# Mutating a minibinder against a class II aldolase/adducin domain protein

The target is a class II aldolase/adducin N-terminal domain-containing protein from unclassified Elusimicrobiota.

Target sequence: MFSDIIKYCKELYFQGTNNSHSGNVSYCKGNKIYITRHGARMGDLSFKDFIVVNLEDEKKDQNASVEVNVHREIYIANPDVKTIIHAHPPHAIALSLSFDKIIPIDVEGNHYLPEIPIVAEVEKLPEYLCKYKIVLVKGHGSFAAGKDFEEVYLYTSVCESASKILILNNSVKSGGSGC

Starting binder sequence: SKRERILKNLKEMLEMYEEVRDWYRREYESGEMSEEEAEEAMEEAKAKFQSEAAEAAAELIEEGGLSEEAREELERLVSEYGFDVDEVLRMARQ

The predicted pose of the binder on its target:
């Protein structure tokens, strides 16, 4: 799990899905959550960038990501979830401002993510991540959750790619993208 | 049981320590990190996981004291991953 987190967070950074100061990642082992510290650089992580906090209380949350409680509530509600990516996929975020869900139109996006829900508030994430692998928070970003970081990375990457294809398809007109 | 859950949580945390230690070893072996950097980082990581092991031991003590069976399993787990059992128990009683 840990090696995959480092590898795939670096890939998300180079893809432009997270900038150097956006997003956070965590994993749950035993009764602990290992979450990126406030200010961690997603493209250059090591174990020193992870804060160890308790699953069932906030006593050790100092210097953890400001979103640590969002991750905690997802883990509590979904015991089978072992890792979470919060990312800022720009095309998915753009769609989230105008719609209440994303339905991919590309073959890969439709296969992996036939529906990507969009919620107005982070408080809805624990409920929605029981059913969906990735959820957008309107204007904010994505939360992907699962047992395997490679899968969670896949859903984050596919979510952004599908969103970009939707936007580009809608922009295509006779004679080019124009405008 | 609650004792079984605590020991299961401890085992899972020690498995994470092993993953972290192995990651630093690979960084050193590939030349991405100097031997000195990797040793320092692994020692810092080991200290963090030792604290977590001590917390698990403290939970076992709180759950009705450290029975012979629970002590044996705790000793087996922490020793398997290279931690000093006496130090873990000393920290747990603080």
């Amino acid at each position: 799990m840990f090696s995959d987190i480092i590898k795939y967070c670096k890939e998300l950074y180079f893809q432009g899905t997270n900038n150097s100061h956006s997003g956070n990642v965590s994993y749950c082992k035993g009764n602990k959550i290992y979450i990126t510290r406030h200010g961690a650089r997603m493209g250059d992580l090591s174990f020193k960038d992870f804060i160890v906090v308790n699953l069932e209380d906030e006593k050790k949350d100092q210097n953890a990501s400001v979103e640590v409680n969002v991750h905690r509530e997802i883990y509590i509600a979904n015991p089978d979830v072992k890792t979470i990516i919060h990312a800022h996929p720009p095309h998915a975020i753009a769609l989230s401002l105008s719609f209440d869900k994303i339905i991919p139109i590309d073959v890969e996006g439709n296969h992996y993510l036939p529906e990507i829900p969009i919620v107005a508030e982070v408080e809805k994430l624990p409920e929605y991540l029981c059913k969906y692998k990735i959820v957008l928070v309107k204007g904010h970003g994505s939360f992907a959750a699962g047992k395997d970081f490679e899968e969670v990375y896949l859903y984050t990457s596919v979510c952004e790619s599908a969103s970009k294809i939707l936007i580009l398809n809608n922009s295509v007109k006779s004679g080019g993208s124009g405008c | 049981s609650k004792r079984e859950r605590i020991l299961k949580n401890l085992k899972e945390m020690l498995e994470m320590y092993e993953e972290v230690r192995d990651w630093y070893r690979r960084e050193y072996e590939s030349g991405e990190m100097s031997e000195e950097e990797a040793e320092e980082a692994m020692e810092e990581a080991k200290a963090k996981f030792q604290s977590e092991a001590a917390e698990a031991a403290a939970e076992l003590i709180e759950e009705g004291g450290l029975s012979e069976e629970a002590r044996e399993e705790l000793e087996r787990l922490v020793s398997e991953y290279g931690f000093d059992v006496d130090e873990v128990l000393r920290m747990a009683r603080q």

All structures and binding outcomes here are computational predictions, and none has been measured.

The first mutant is M13N, in the binder's first helix, where methionine rests against target K32. The predicted change in binding is an increase, so this mutant becomes the template for further mutations. N13 hydrogen-bonds to target N31, suggesting that a small polar side chain suits this polar loop.

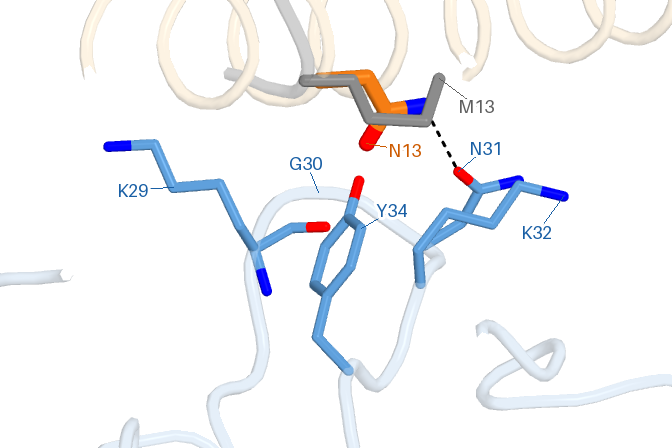
M13N beside target K29, G30, N31, K32 and Y34, with the old side chain gray, the new one orange and target residues blue. Throughout, dashed lines are the polar contacts of just the one model drawn; the text goes by what most predictions agree on, which may be fewer bonds.

Next come K8R, W23Y and E44F. In helix 1, K8 has no steady target contact, while W23 touches target F2, S3, I6 and S46. In helix 2, E44 forms a salt bridge with target K48. Predicted binding moves upward, and all three mutations join the template. R8 stays out of contact, Y23 keeps the tryptophan's partners except S46, and F44 lies against target F47 and K48. A better fit around the target's phenylalanines is plausible, but no single mutation can take the credit.

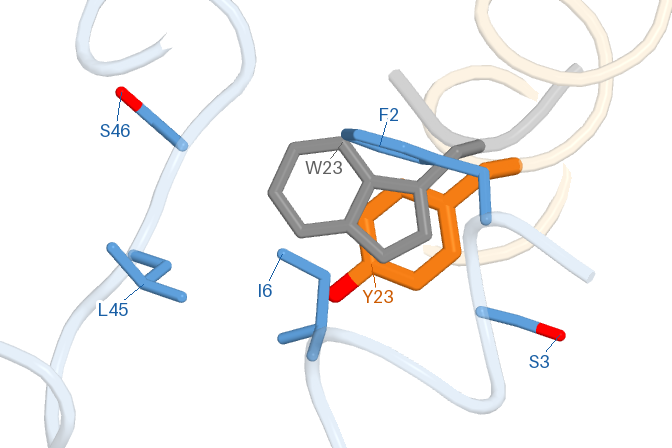
W23Y beside target F2, S3, I6, L45 and S46.

E12A and F49Y alter both helices. E12 touches target K29 and hydrogen-bonds to the backbone of G30, while F49, in helix 2, meets target Y34 and F47. In short, the prediction is worse binding, and the template stays. A12 keeps only the K29 contact. Y49 adds a hydrogen bond to target Y34, which may not repay the cost of taking its hydroxyl out of water, though either mutation could be responsible.

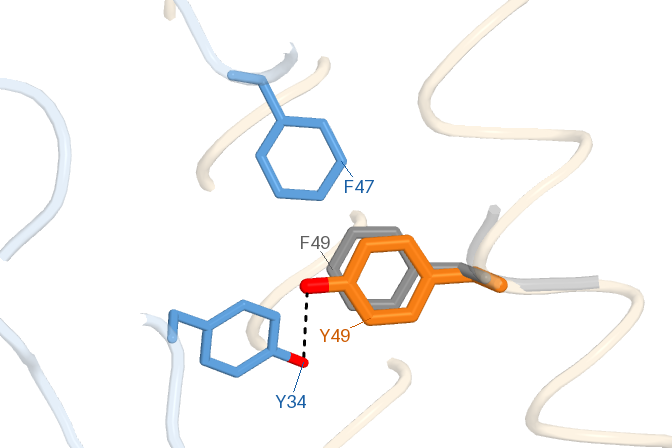
F49Y beside target Y34 and F47.

N9Q and F44W enlarge two side chains: N9, in helix 1 against target G30 and N31, and F44, against target F47 and K48. The computed change is a decrease in binding, so neither is kept. Q9 hydrogen-bonds to N31 but leaves G30, and W44 keeps the same partners. Binder E12 and E19 lose contacts with target K29, so the extra bulk may shift helix 1.

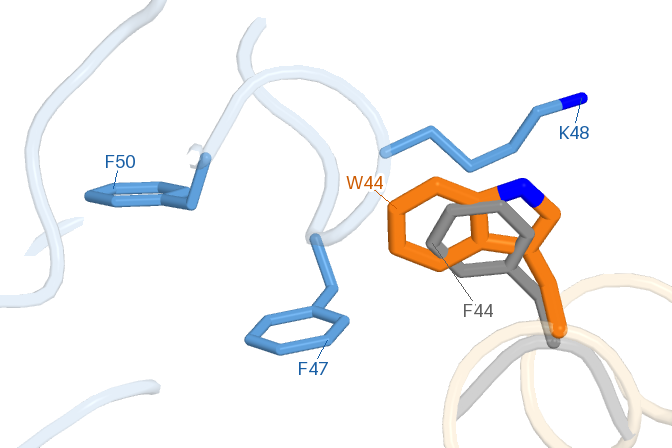
F44W beside target F47, K48 and F50.

M16Y comes with E52D. M16, in helix 1, lies across target Y27, K29 and Y34, while E52, in helix 2, touches target K32 and hydrogen-bonds to Y34. Predicted binding heads sharply downward, and the template is unchanged. Y16 adds contact with target F2 and a hydrogen bond to Y27, but D52 scarcely reaches its partners, and binder E15 loses its salt bridge to target K29. The ring may crowd the target's strands, the shorter acid may fit poorly, or both.

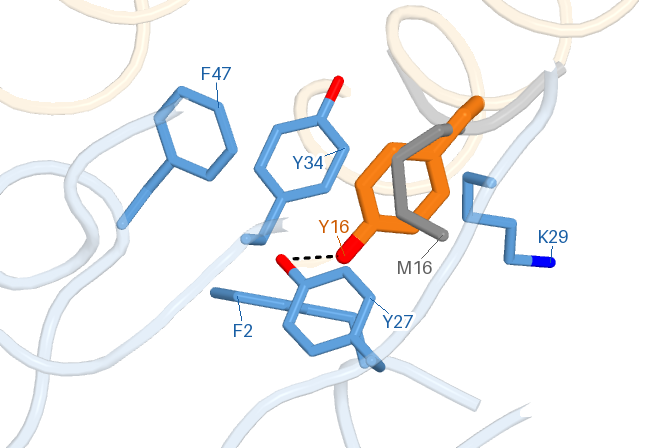
M16Y beside target F2, Y27, K29, Y34 and F47.

E12L and E52F put hydrophobic side chains in place of the glutamates that hydrogen-bond to target G30 and Y34. The short version is that binding is predicted to stay about the same, so the template stands. L12 still touches target K29 and G30, and F52 sits against target K32 and V52. Either those hydrogen bonds contribute little here, or nonpolar contact makes up for them.

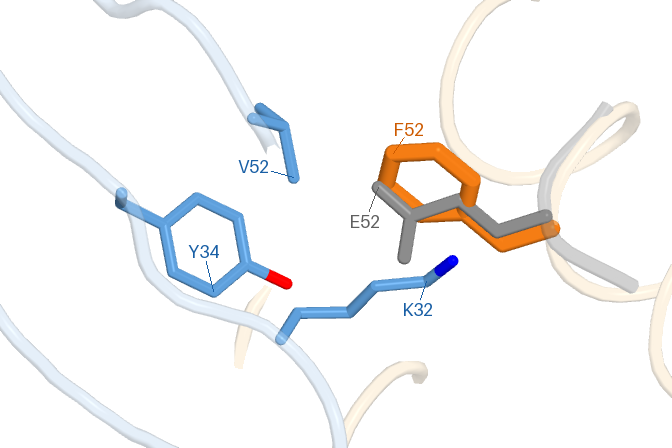
E52F beside target K32, Y34 and V52.

Another mutant combines E19Q with E52D. E19, in helix 1, forms a salt bridge with target K29, and E52 contacts target K32 and Y34. The modelled effect on binding is a decrease, and both are dropped. Q19 hydrogen-bonds to the backbone of target M1 and F2 instead, while D52 again only grazes its partners. The lost charge pair may matter, but its effect cannot be separated from that of E52D.

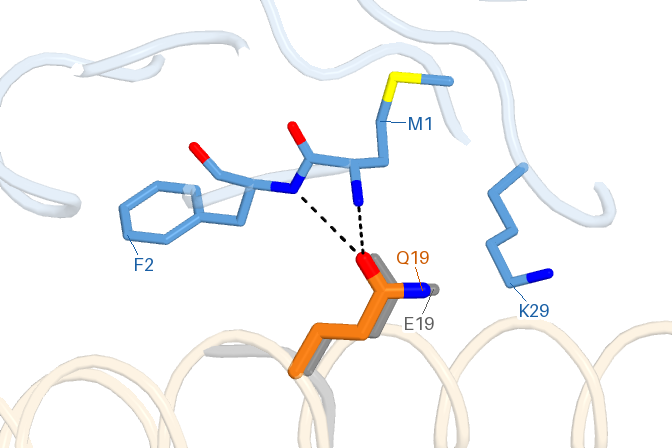
E19Q beside target M1, F2 and K29.

E12D and E52G shorten the side chain at target K29 and G30 and remove the one at target K32 and Y34. Predicted binding moves neither up nor down to speak of, leaving the template in place. D12 touches only G30, and G52 makes no lasting contact. E52 therefore looks dispensable in this setting, so lost reach alone is unlikely to explain the E52D mutants.

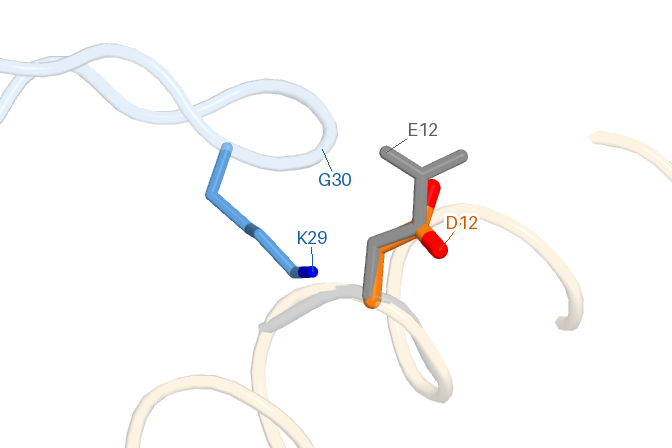
E12D beside target K29 and G30.

N9E, N13D and F83V arrive together. N9 touches target G30 and N31, N13 hydrogen-bonds to that same N31, and F83 sits in a binder loop without steady target contact. Put briefly, worse binding is expected, and none is carried forward. E9 keeps only N31, D13 loses the hydrogen bond and just brushes target K32 and Y34, and V83 remains out of contact. New acids near binder E12 may unsettle the hold on the target loop, although F83V could also affect the binder's fold.

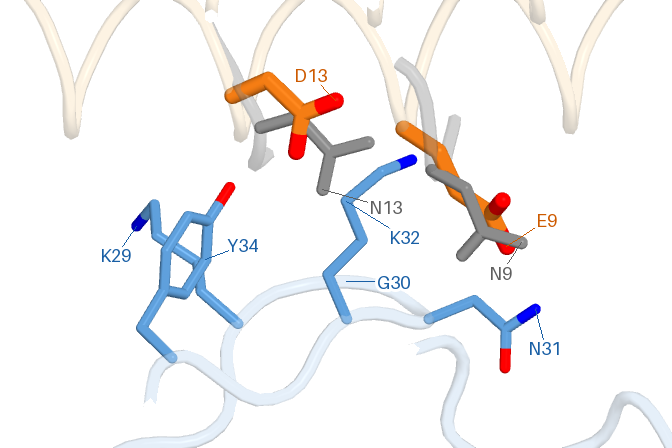
N13D and N9E beside target K29, G30, N31, K32 and Y34.

F44D puts a small acid in place of the ring lying against target F47 and K48. The predicted change in binding is essentially none, and the template keeps F44. D44 gives up F47 but still touches K48, whose positive charge may compensate. A ring appears optional here.

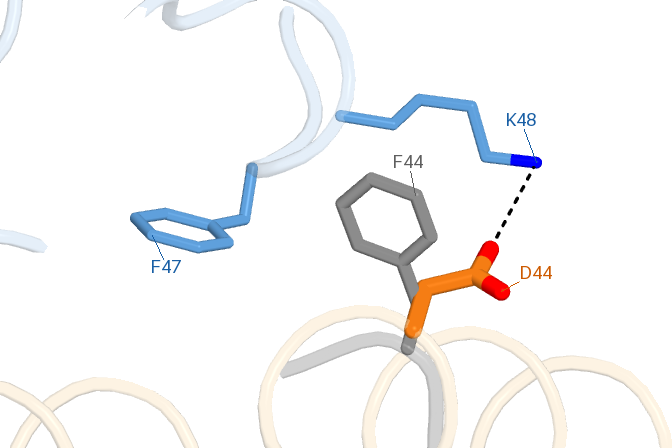
F44D beside target F47 and K48.

V20N makes a polar residue of the helix 1 valine that nestles against target F2 and F47. Computed binding goes steeply downward, and V20 stays. The mutant cannot be placed on the target with confidence, so there are no new contacts to read. The likely reason is that an amide between two phenyl rings gives up water without finding good hydrogen-bond partners.

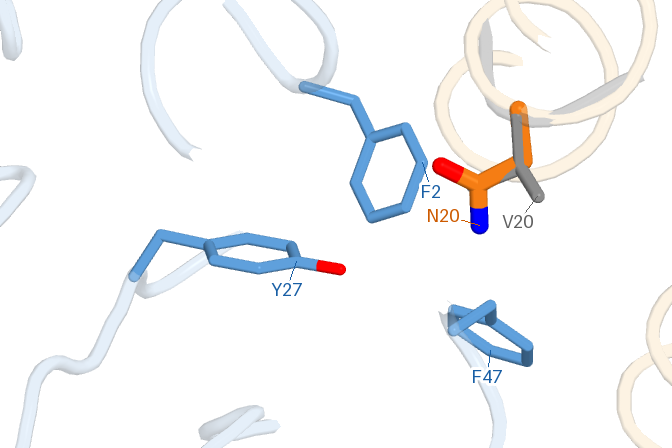
V20N laid onto the template's pose, beside target F2, Y27 and F47.

V20I and Y23E enlarge that valine and replace the tyrosine covering target F2, S3 and I6. The short version is far worse predicted binding, and neither is kept. Again no reliable bound arrangement emerges. A charge probably suits this hydrophobic patch poorly, though the isoleucine might also crowd it.

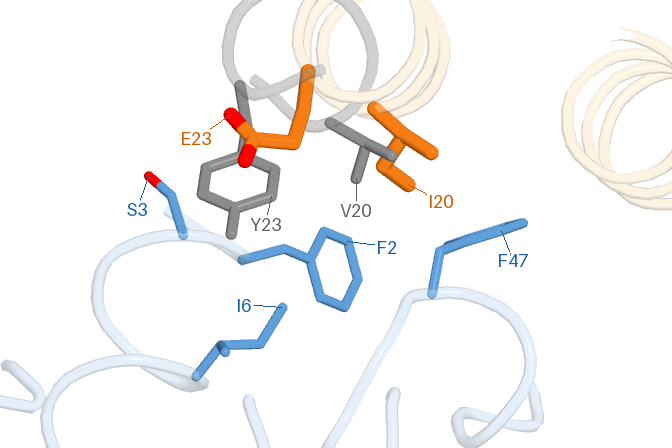
Y23E and V20I beside target F2, S3, I6 and F47.

F44Y adds a hydroxyl to the ring contacting target F47 and K48. Modelled binding shows about no change, and the template holds. Y44 has the same partners, consistent with a fairly tolerant position where the hydroxyl adds little.

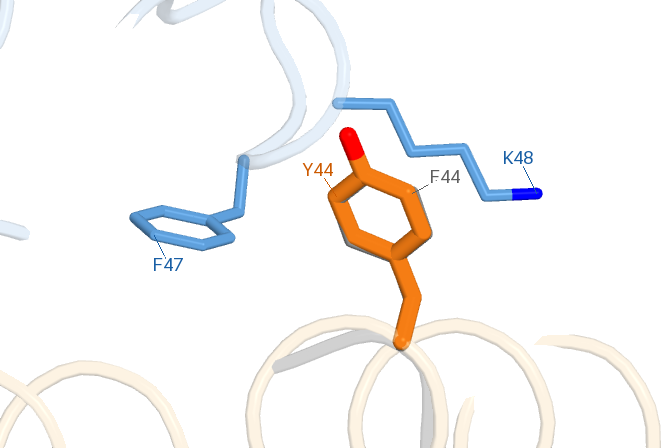
F44Y beside target F47 and K48.

M16V and K48V put valine in both helices. M16 touches target Y27, K29 and Y34, and the binder's K48 touches target F47 and V52. The predicted direction for binding is upward, making this the new template. V16 keeps the methionine's partners, and V48 keeps F47. Binder N13 gains a hydrogen bond to target Y34 as E52 loses its own, and binder Y24 and E40 reach target F47 and K48, respectively. Compact side chains may let the helices settle more snugly, though neither mutation is tested alone.

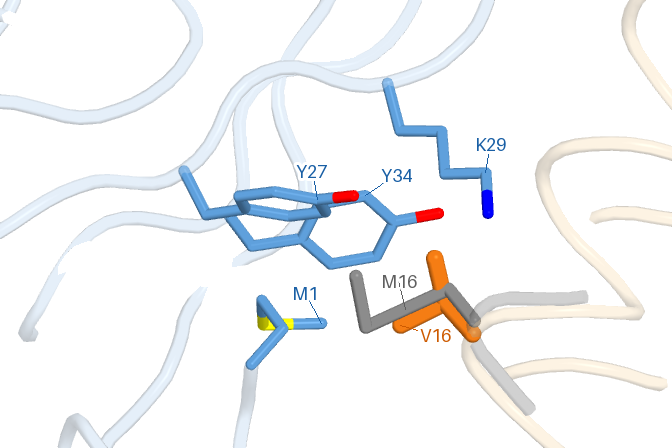
M16V beside target M1, Y27, K29 and Y34.

E52F is now tried by itself, in a template where E52 forms salt bridges with target K32 and K60 and touches V52. In brief, much worse binding is expected, and E52 stays. No trustworthy pose is found. Phenylalanine cannot pair with the lysines, which may matter more now than when E52 lay against target Y34. The earlier E52F mutant also carried E12L, so the comparison is imperfect.

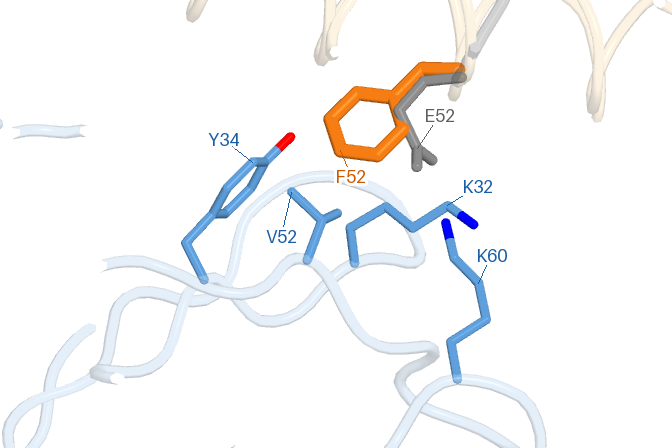
E52F laid onto the template's pose, beside target K32, Y34, V52 and K60.

The best design carries K8R, M13N, M16V, W23Y, E44F and K48V. It has a confidently modelled interface and is predicted to bind far better than the start.

Final binder sequence: SKRERILRNLKENLEVYEEVRDYYRREYESGEMSEEEAEEAMEFAKAVFQSEAAEAAAELIEEGGLSEEAREELERLVSEYGFDVDEVLRMARQ

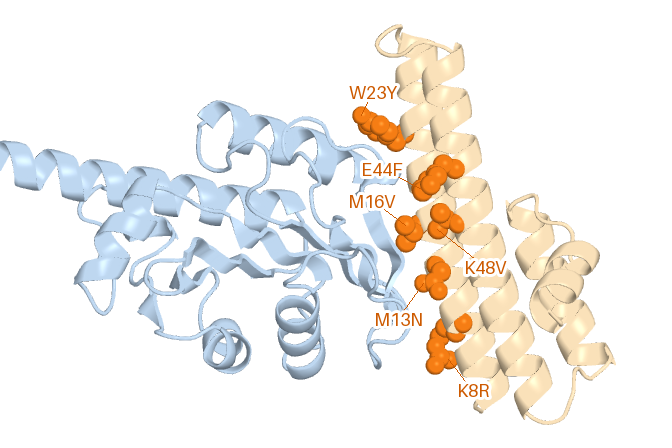
The final complex, with the target pale blue, the binder pale orange and side chains that differ from the start as orange spheres.

The predictions favor a binder that covers target F2, I6 and F47 with nonpolar surface. Valine at binder position 20 has the clearest support, surrounded by Y23, Y24, A45, V48 and F49. Against the target's strands and loop, they favor a compact hydrophobic residue at 16 and an asparagine at 13 that can hydrogen-bond to target N31 and Y34. Glutamates at 15, 40, 52 and 55 pair with the target's lysines, while position 44 accepts phenylalanine, tyrosine or aspartate.

The clearest things to avoid are a polar residue like asparagine at 20 and a phenylalanine at 52 once that glutamate bridges target K32 and K60. Acids at 13 or 23, a large ring at 16 and aspartate at 52 also look unfavorable, though each is seen only alongside other mutations.